Fitting a minibinder to a response regulator surface

How can a small protein grip a mostly oily patch that also has polar groups to satisfy? Burying nonpolar surface generally helps proteins associate, while burying a polar group without a partner carries a cost. Here the patch is a helix and its neighbouring loops on a Chthoniobacter response regulator receiver and SARP domain protein.

Target: MSTLRILHVDDEVALTTIFQIVLEGSGRYEVREESCGRRALDTAREFRPDLILLDKEINGMNGEEVAAKLQEDPTLRGVPIAFVTGGVTRDEAAAESVPTLPKPVSPSELLRFVDDLLNFNACVGSEAK

Starting binder, 63 residues: SEEEIIKIILRHLFGVERPILYEYWEEDGEVYFVVEDDDGNIQYYVLEAELFERIIRRFLELQ

Structure prediction before any mutation:
Amino acid sequence: MSTLRILHVDDEVALTTIFQIVLEGSGRYEVREESCGRRALDTAREFRPDLILLDKEINGMNGEEVAAKLQEDPTLRGVPIAFVTGGVTRDEAAAESVPTLPKPVSPSELLRFVDDLLNFNACVGSEAK
Amino acid sequence: SEEEIIKIILRHLFGVERPILYEYWEEDGEVYFVVEDDDGNIQYYVLEAELFERIIRRFLELQ
């Protein structure tokens, strides 16, 4: 019954909707969407996520600046942050110091990326529902 | 419309920005799409049917 909480910050509402369906469909995650970069910090403080997924451009805002503001907050500093972004190749994403998932993202790629970041697969058996 | 939602799926999950959808059908728990991609090539895409239905339902409710 314990799910991990994921905050997804991206102004592409269609994408955040799809990601929520995919991630929550696993039964392992609860997802909060935020389409406004300016509200990301407030939403993170309220939701207290276990992982934050950010686009690198949110309503014209620099996602790396949003990440920096989140990391400055004492209540959020231990929360892993990862990027989901377009305009990068898989090789370029693999070279990033911050975990980065290039768009477009298949459902299996998304689940694997999030599972790996939260170490969920290492501790969870492969029991069918 | 359902076709418009399918184009959203093709864009965000499969990376086709300007798809031309020729046909789609469900078979054995999968939904198959026949699509002309951005380069003009005919491609076949597959999505789990339950996920497809959840996406369709959610987007229709948002209208």

All structures and changes in binding here are computed, not measured. Each variant is built on the running best and compared with it, and every swap is in the binder.

Q: What is the expected affinity change for L13M, in the binder's first helix?

A: A predicted decrease. Methionine meets the target's Ile18 and Pro107 just as leucine does, but the binder's Ile55 loses its contact with Ile18. The flexible, unbranched chain may support the surrounding packing less well.

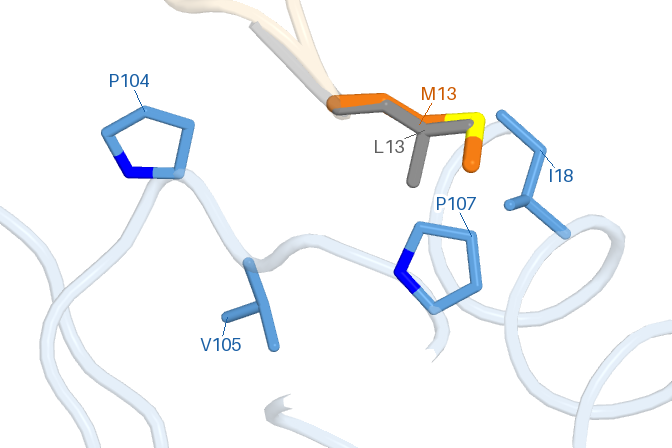
L13M beside target Ile18 and Pro107, with the old side chain gray, the new one orange and target residues blue. Throughout, dashed lines are the polar contacts of just the one model drawn; only those that persist from model to model count as bonds in the text.

Q: Is it true that L51I, in the second helix, would leave binding unaffected?

A: No, modelled binding drops. Leucine rests against target Val22 and Pro107, whereas isoleucine keeps only Pro107. Branching closer to the backbone probably puts the same bulk in a less useful place.

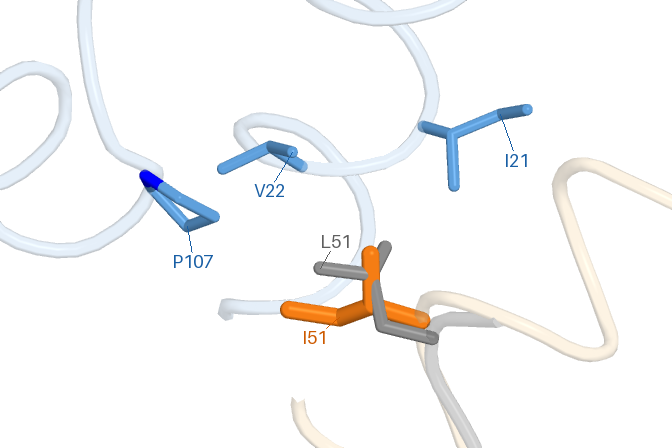
L51I with target Ile21, Val22 and Pro107.

Q: Do F14L and L47F together improve, impair or maintain binding?

A: They are predicted to impair it greatly. Binder position 14, in the first helix, grazes target Pro104 either way, and Phe47, on the third strand, meets target Pro107 more fully than leucine does. However, the salt bridge from binder Arg11 to target Glu12 disappears. That may contribute, though neither swap can be singled out.

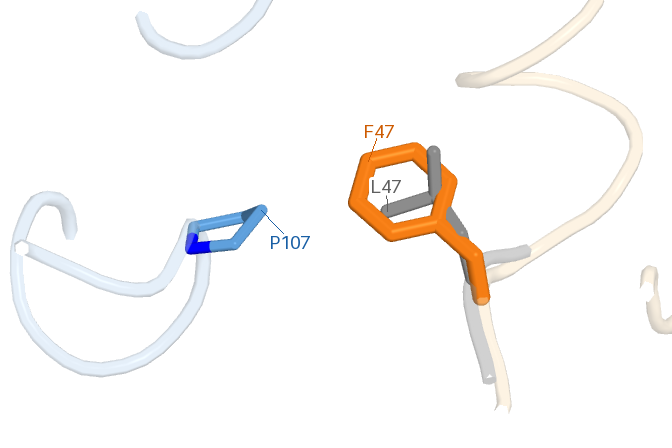
L47F beside target Pro107.

Q: Is binding lost with L13N and F59Y?

A: Predicted binding declines sharply. In the running best, Leu13 covers target Ile18 and Pro107, and Phe59, in the second helix, covers target Ala14, Thr17 and Ile18. The variant cannot be placed reliably, so its contacts are unknown. Both swaps bring polar groups to largely oily spots, a plausible cause.

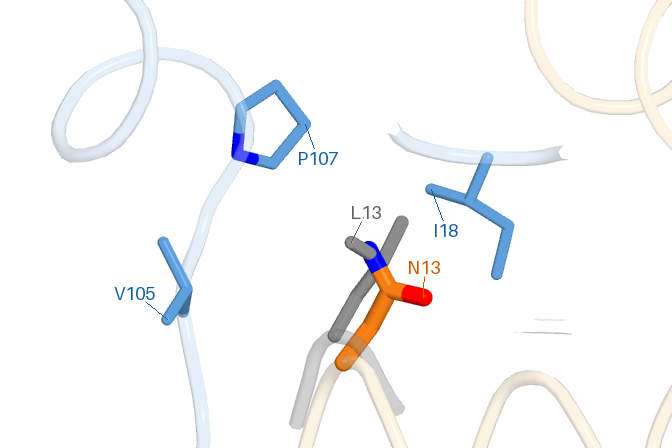
L13N with target Ile18, Val105 and Pro107.

Q: Assume H12F and L13F are introduced. Is binding predicted to drop?

A: No, it is predicted to stay about level. Binder His12 contacts only target Leu15; phenylalanine adds Glu12, Ala14, Ile18 and a backbone-to-backbone hydrogen bond with Val105. Binder Phe13 adds target Val22 and Ser106. Elsewhere, binder Ile8 gains target Ala14, while Ile55 loses target Ile18. The broader interface brings no clear benefit, and the starting design remains the running best.

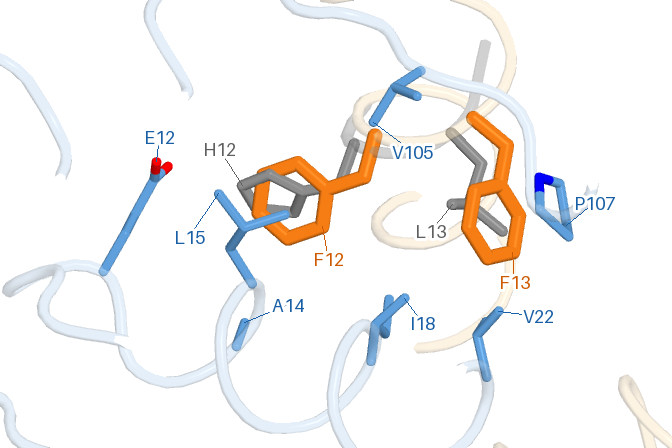
H12F and L13F near target Ala14, Leu15, Ile18, Val22 and Pro107.

Q: What affinity change is expected for L51I with R54Q?

A: A computed decrease. Ile51 again gives up target Val22, while binder position 54, also in the second helix, lies against target Ile21 as either arginine or glutamine. L51I is unfavorable alone, so this says little about glutamine.

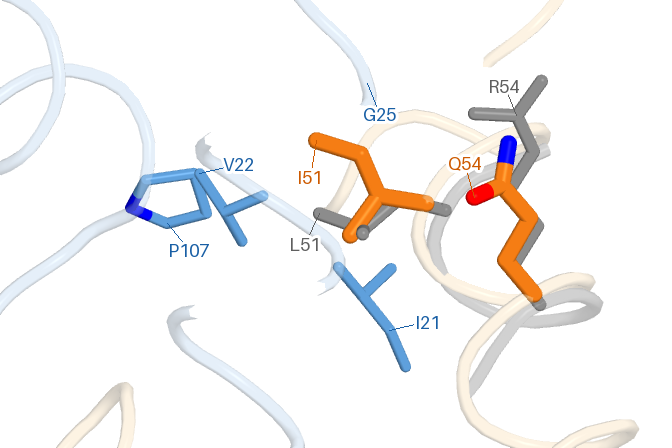
L51I and R54Q with target Ile21, Val22 and Pro107.

Q: Would R11Q with I55V leave binding unaffected?

A: No, predicted binding falls steeply. Neutral glutamine in the first helix cannot form arginine's salt bridge with target Glu12 and only brushes Pro104. In the second helix, valine, a carbon smaller than isoleucine, keeps target Ile21 but misses Ile18. Either loss could matter.

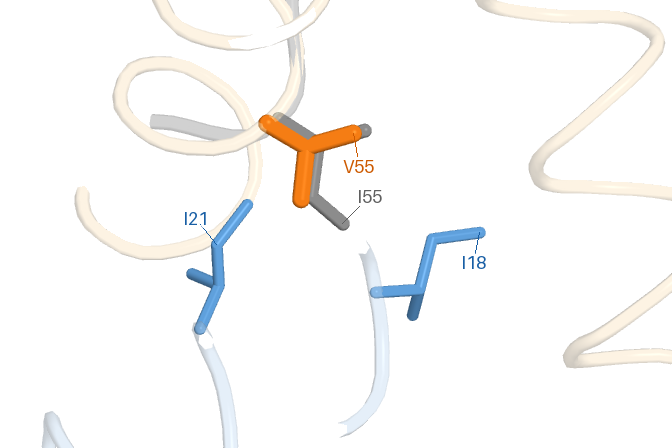
I55V beside target Ile18 and Ile21.

Q: Is L62M, near the end of the second helix, likely to improve, impair or maintain binding?

A: The prediction is an improvement. Leucine skims target Thr17, and methionine skims both Thr17 and Val13. Its longer reach may suit this edge, though such light contacts hardly explain the gain. The variant becomes the running best, carrying Met62 forward.

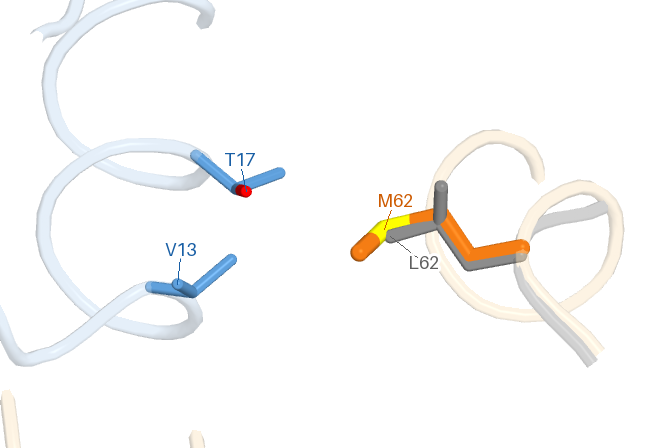
L62M with target Val13 and Thr17.

Q: Is binding lost with R11F and I55T?

A: Yes, modelled binding declines. Phe11 forfeits the salt bridge to target Glu12 and makes only glancing contact with Pro104. Thr55, smaller and more polar than isoleucine, retains target Ile21 but not Ile18. The same links break as with R11Q and I55V, and again their effects cannot be separated.

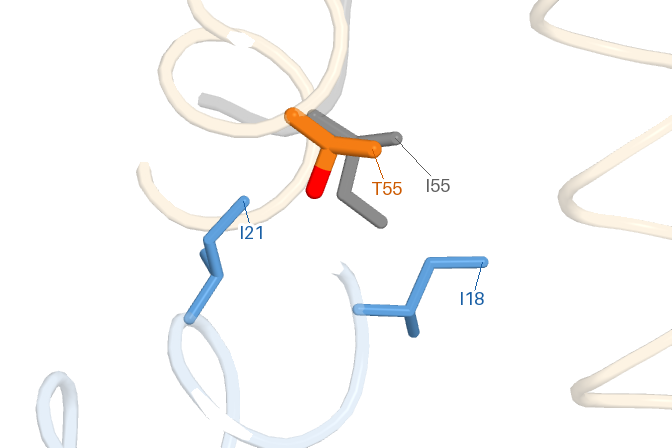
I55T beside target Ile18 and Ile21.

Q: Suppose L13F is the only swap. Is binding predicted to drop?

A: No, it is expected to hold about steady. The ring keeps leucine's contacts with target Ile18 and Pro107 and extends to Val22 and Ser106, while binder Ile8 picks up target Ala14. There seems to be room for the ring but no clear reward, and the running best keeps Leu13.

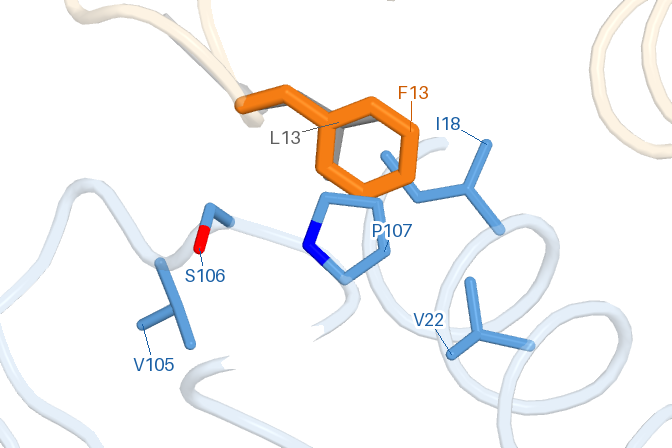
L13F with target Ile18, Val22, Ser106 and Pro107.

Q: What is the expected affinity change for L51M with R54I?

A: A large predicted decrease. Met51 still meets target Val22 and Pro107, and Ile54 still meets target Ile21, but neighbouring binder Ile55 loses target Ile18. The helix may sit differently, although the contacts do not account well for so large a fall.

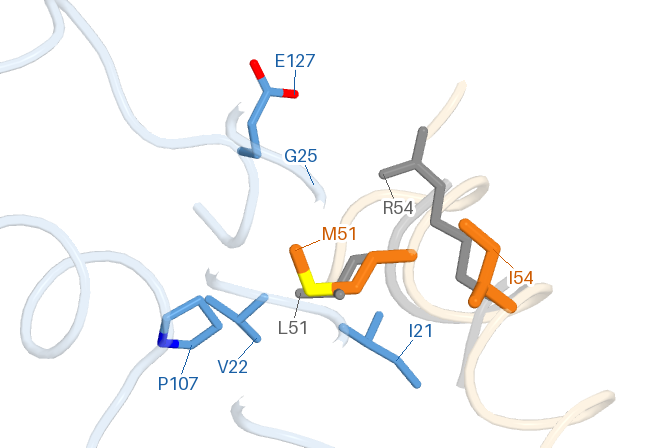
L51M and R54I with target Ile21, Val22 and Pro107.

Q: Is it true that H12I with L13F would leave binding unaffected?

A: No, computed binding rises. Binder Ile12 keeps histidine's contact with target Leu15, adds Ala14 and Ile18, and forms a backbone hydrogen bond with Val105. Phe13 again adds target Val22 and Ser106. Since L13F alone makes little difference, the gain points to H12I, at least beside Phe13. The H12F variant has that hydrogen bond too, so isoleucine's compact, oily shape may be what counts. Both swaps join Met62 in the running best.

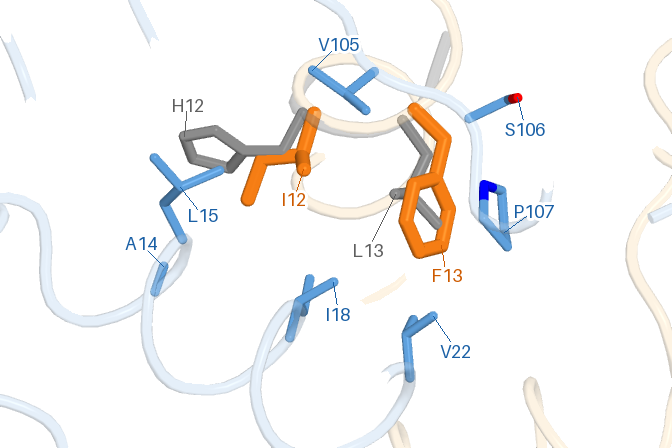
H12I and L13F near target Ala14, Leu15, Ile18, Val105 and Pro107.

Q: Does R58F, in the second helix, improve, impair or maintain binding?

A: It is predicted to impair it. Both side chains lie against target Thr17 and Ile21, but only arginine hydrogen-bonds to target Gln20. This spot appears to suit a long chain with a polar tip.

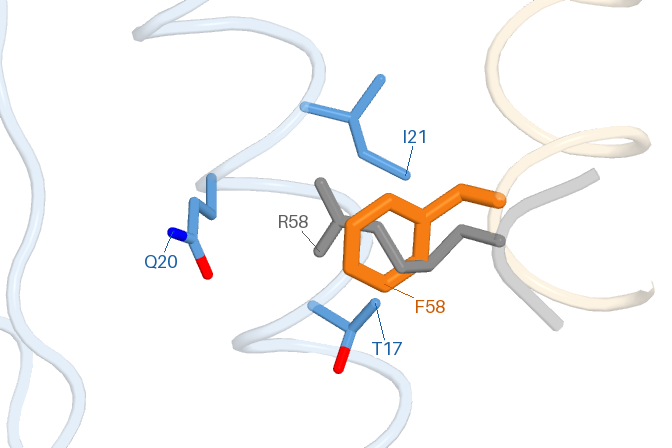
R58F with target Thr17, Gln20 and Ile21.

Q: Is binding lost with E3V, early in the first helix?

A: No, it is essentially preserved in the prediction. Neither glutamate nor valine keeps a lasting contact with the target, which probably explains the indifference. The running best keeps Glu3.

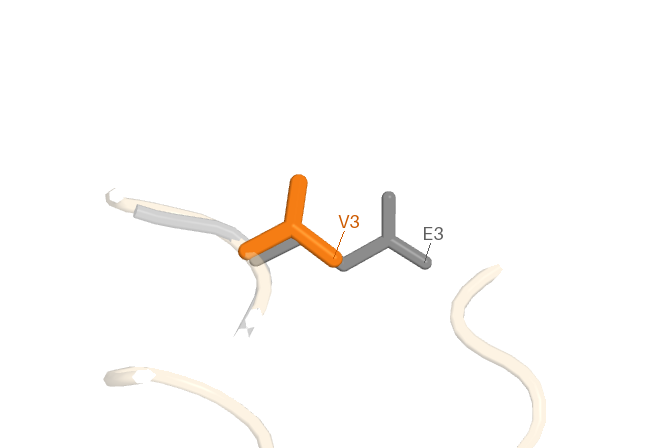
E3V, with no target residue near enough to draw.

Q: Assume F13Q and L51D are introduced. Is binding predicted to drop?

A: Yes, it is predicted to drop heavily. Binder Gln13 keeps target Ile18 and Pro107 and gains a backbone hydrogen bond with Ser106, but loses the ring's packing against Val22 and Ser106. Asp51 trades leucine's packing for faint contact with target Ile21, Val22 and Pro107. Polar and charged groups probably suit this oily patch poorly, though their shares are unknown.

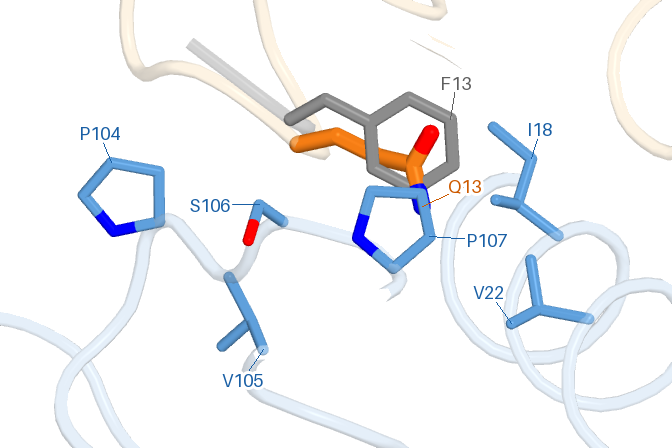
F13Q with target Ile18, Val22, Ser106 and Pro107.

Q: What affinity change is expected for R54W with F59E?

A: A large modelled decrease. Trp54 meets target Ile21 as arginine does, while Glu59 only skirts target Ala14, Thr17 and Ile18, which phenylalanine covers. Replacing that ring with a charge is a plausible cause, but tryptophan may contribute.

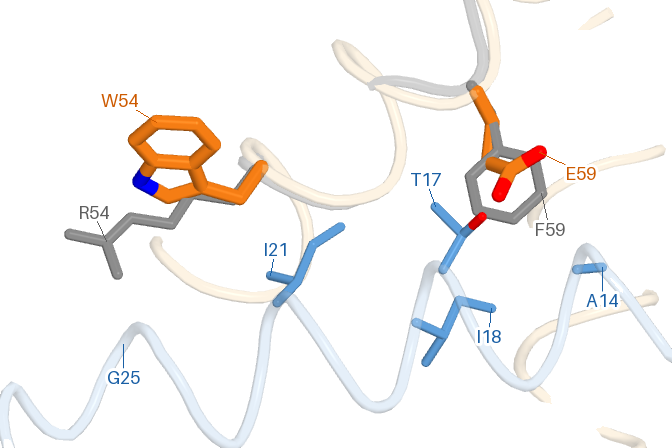
R54W and F59E with target Ala14, Thr17, Ile18 and Ile21.

The overall best carries H12I, L13F and L62M. It has a confidently modelled interface and is predicted to bind better than the starting design.

Final binder: SEEEIIKIILRIFFGVERPILYEYWEEDGEVYFVVEDDDGNIQYYVLEAELFERIIRRFLEMQ

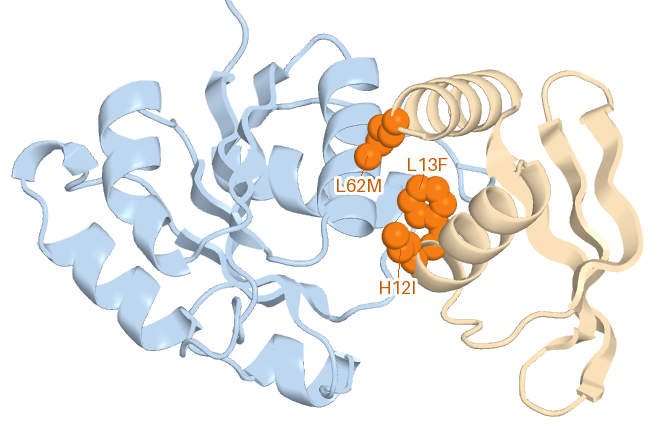
The final complex, with the target pale blue, the binder pale orange and side chains that differ from the start as orange spheres.

The predictions favor a nonpolar core around the target's Ile18, Ile21, Val22 and Pro107. On the binder, that means isoleucine at 12, leucine or phenylalanine at 13 (phenylalanine in the best design), and leucine at 51, with methionine at the edge at 62. They also favor keeping Arg58 for its hydrogen bond to target Gln20. Paired swaps suggest, less firmly, keeping Ile55 and Phe59 over target Ile18, Arg54 against target Ile21, and Arg11 opposite target Glu12. They disfavor methionine at 13, isoleucine at 51, and combinations that put polar or charged groups into the core or break the salt bridge. Extra contacts alone do not reliably improve predicted binding.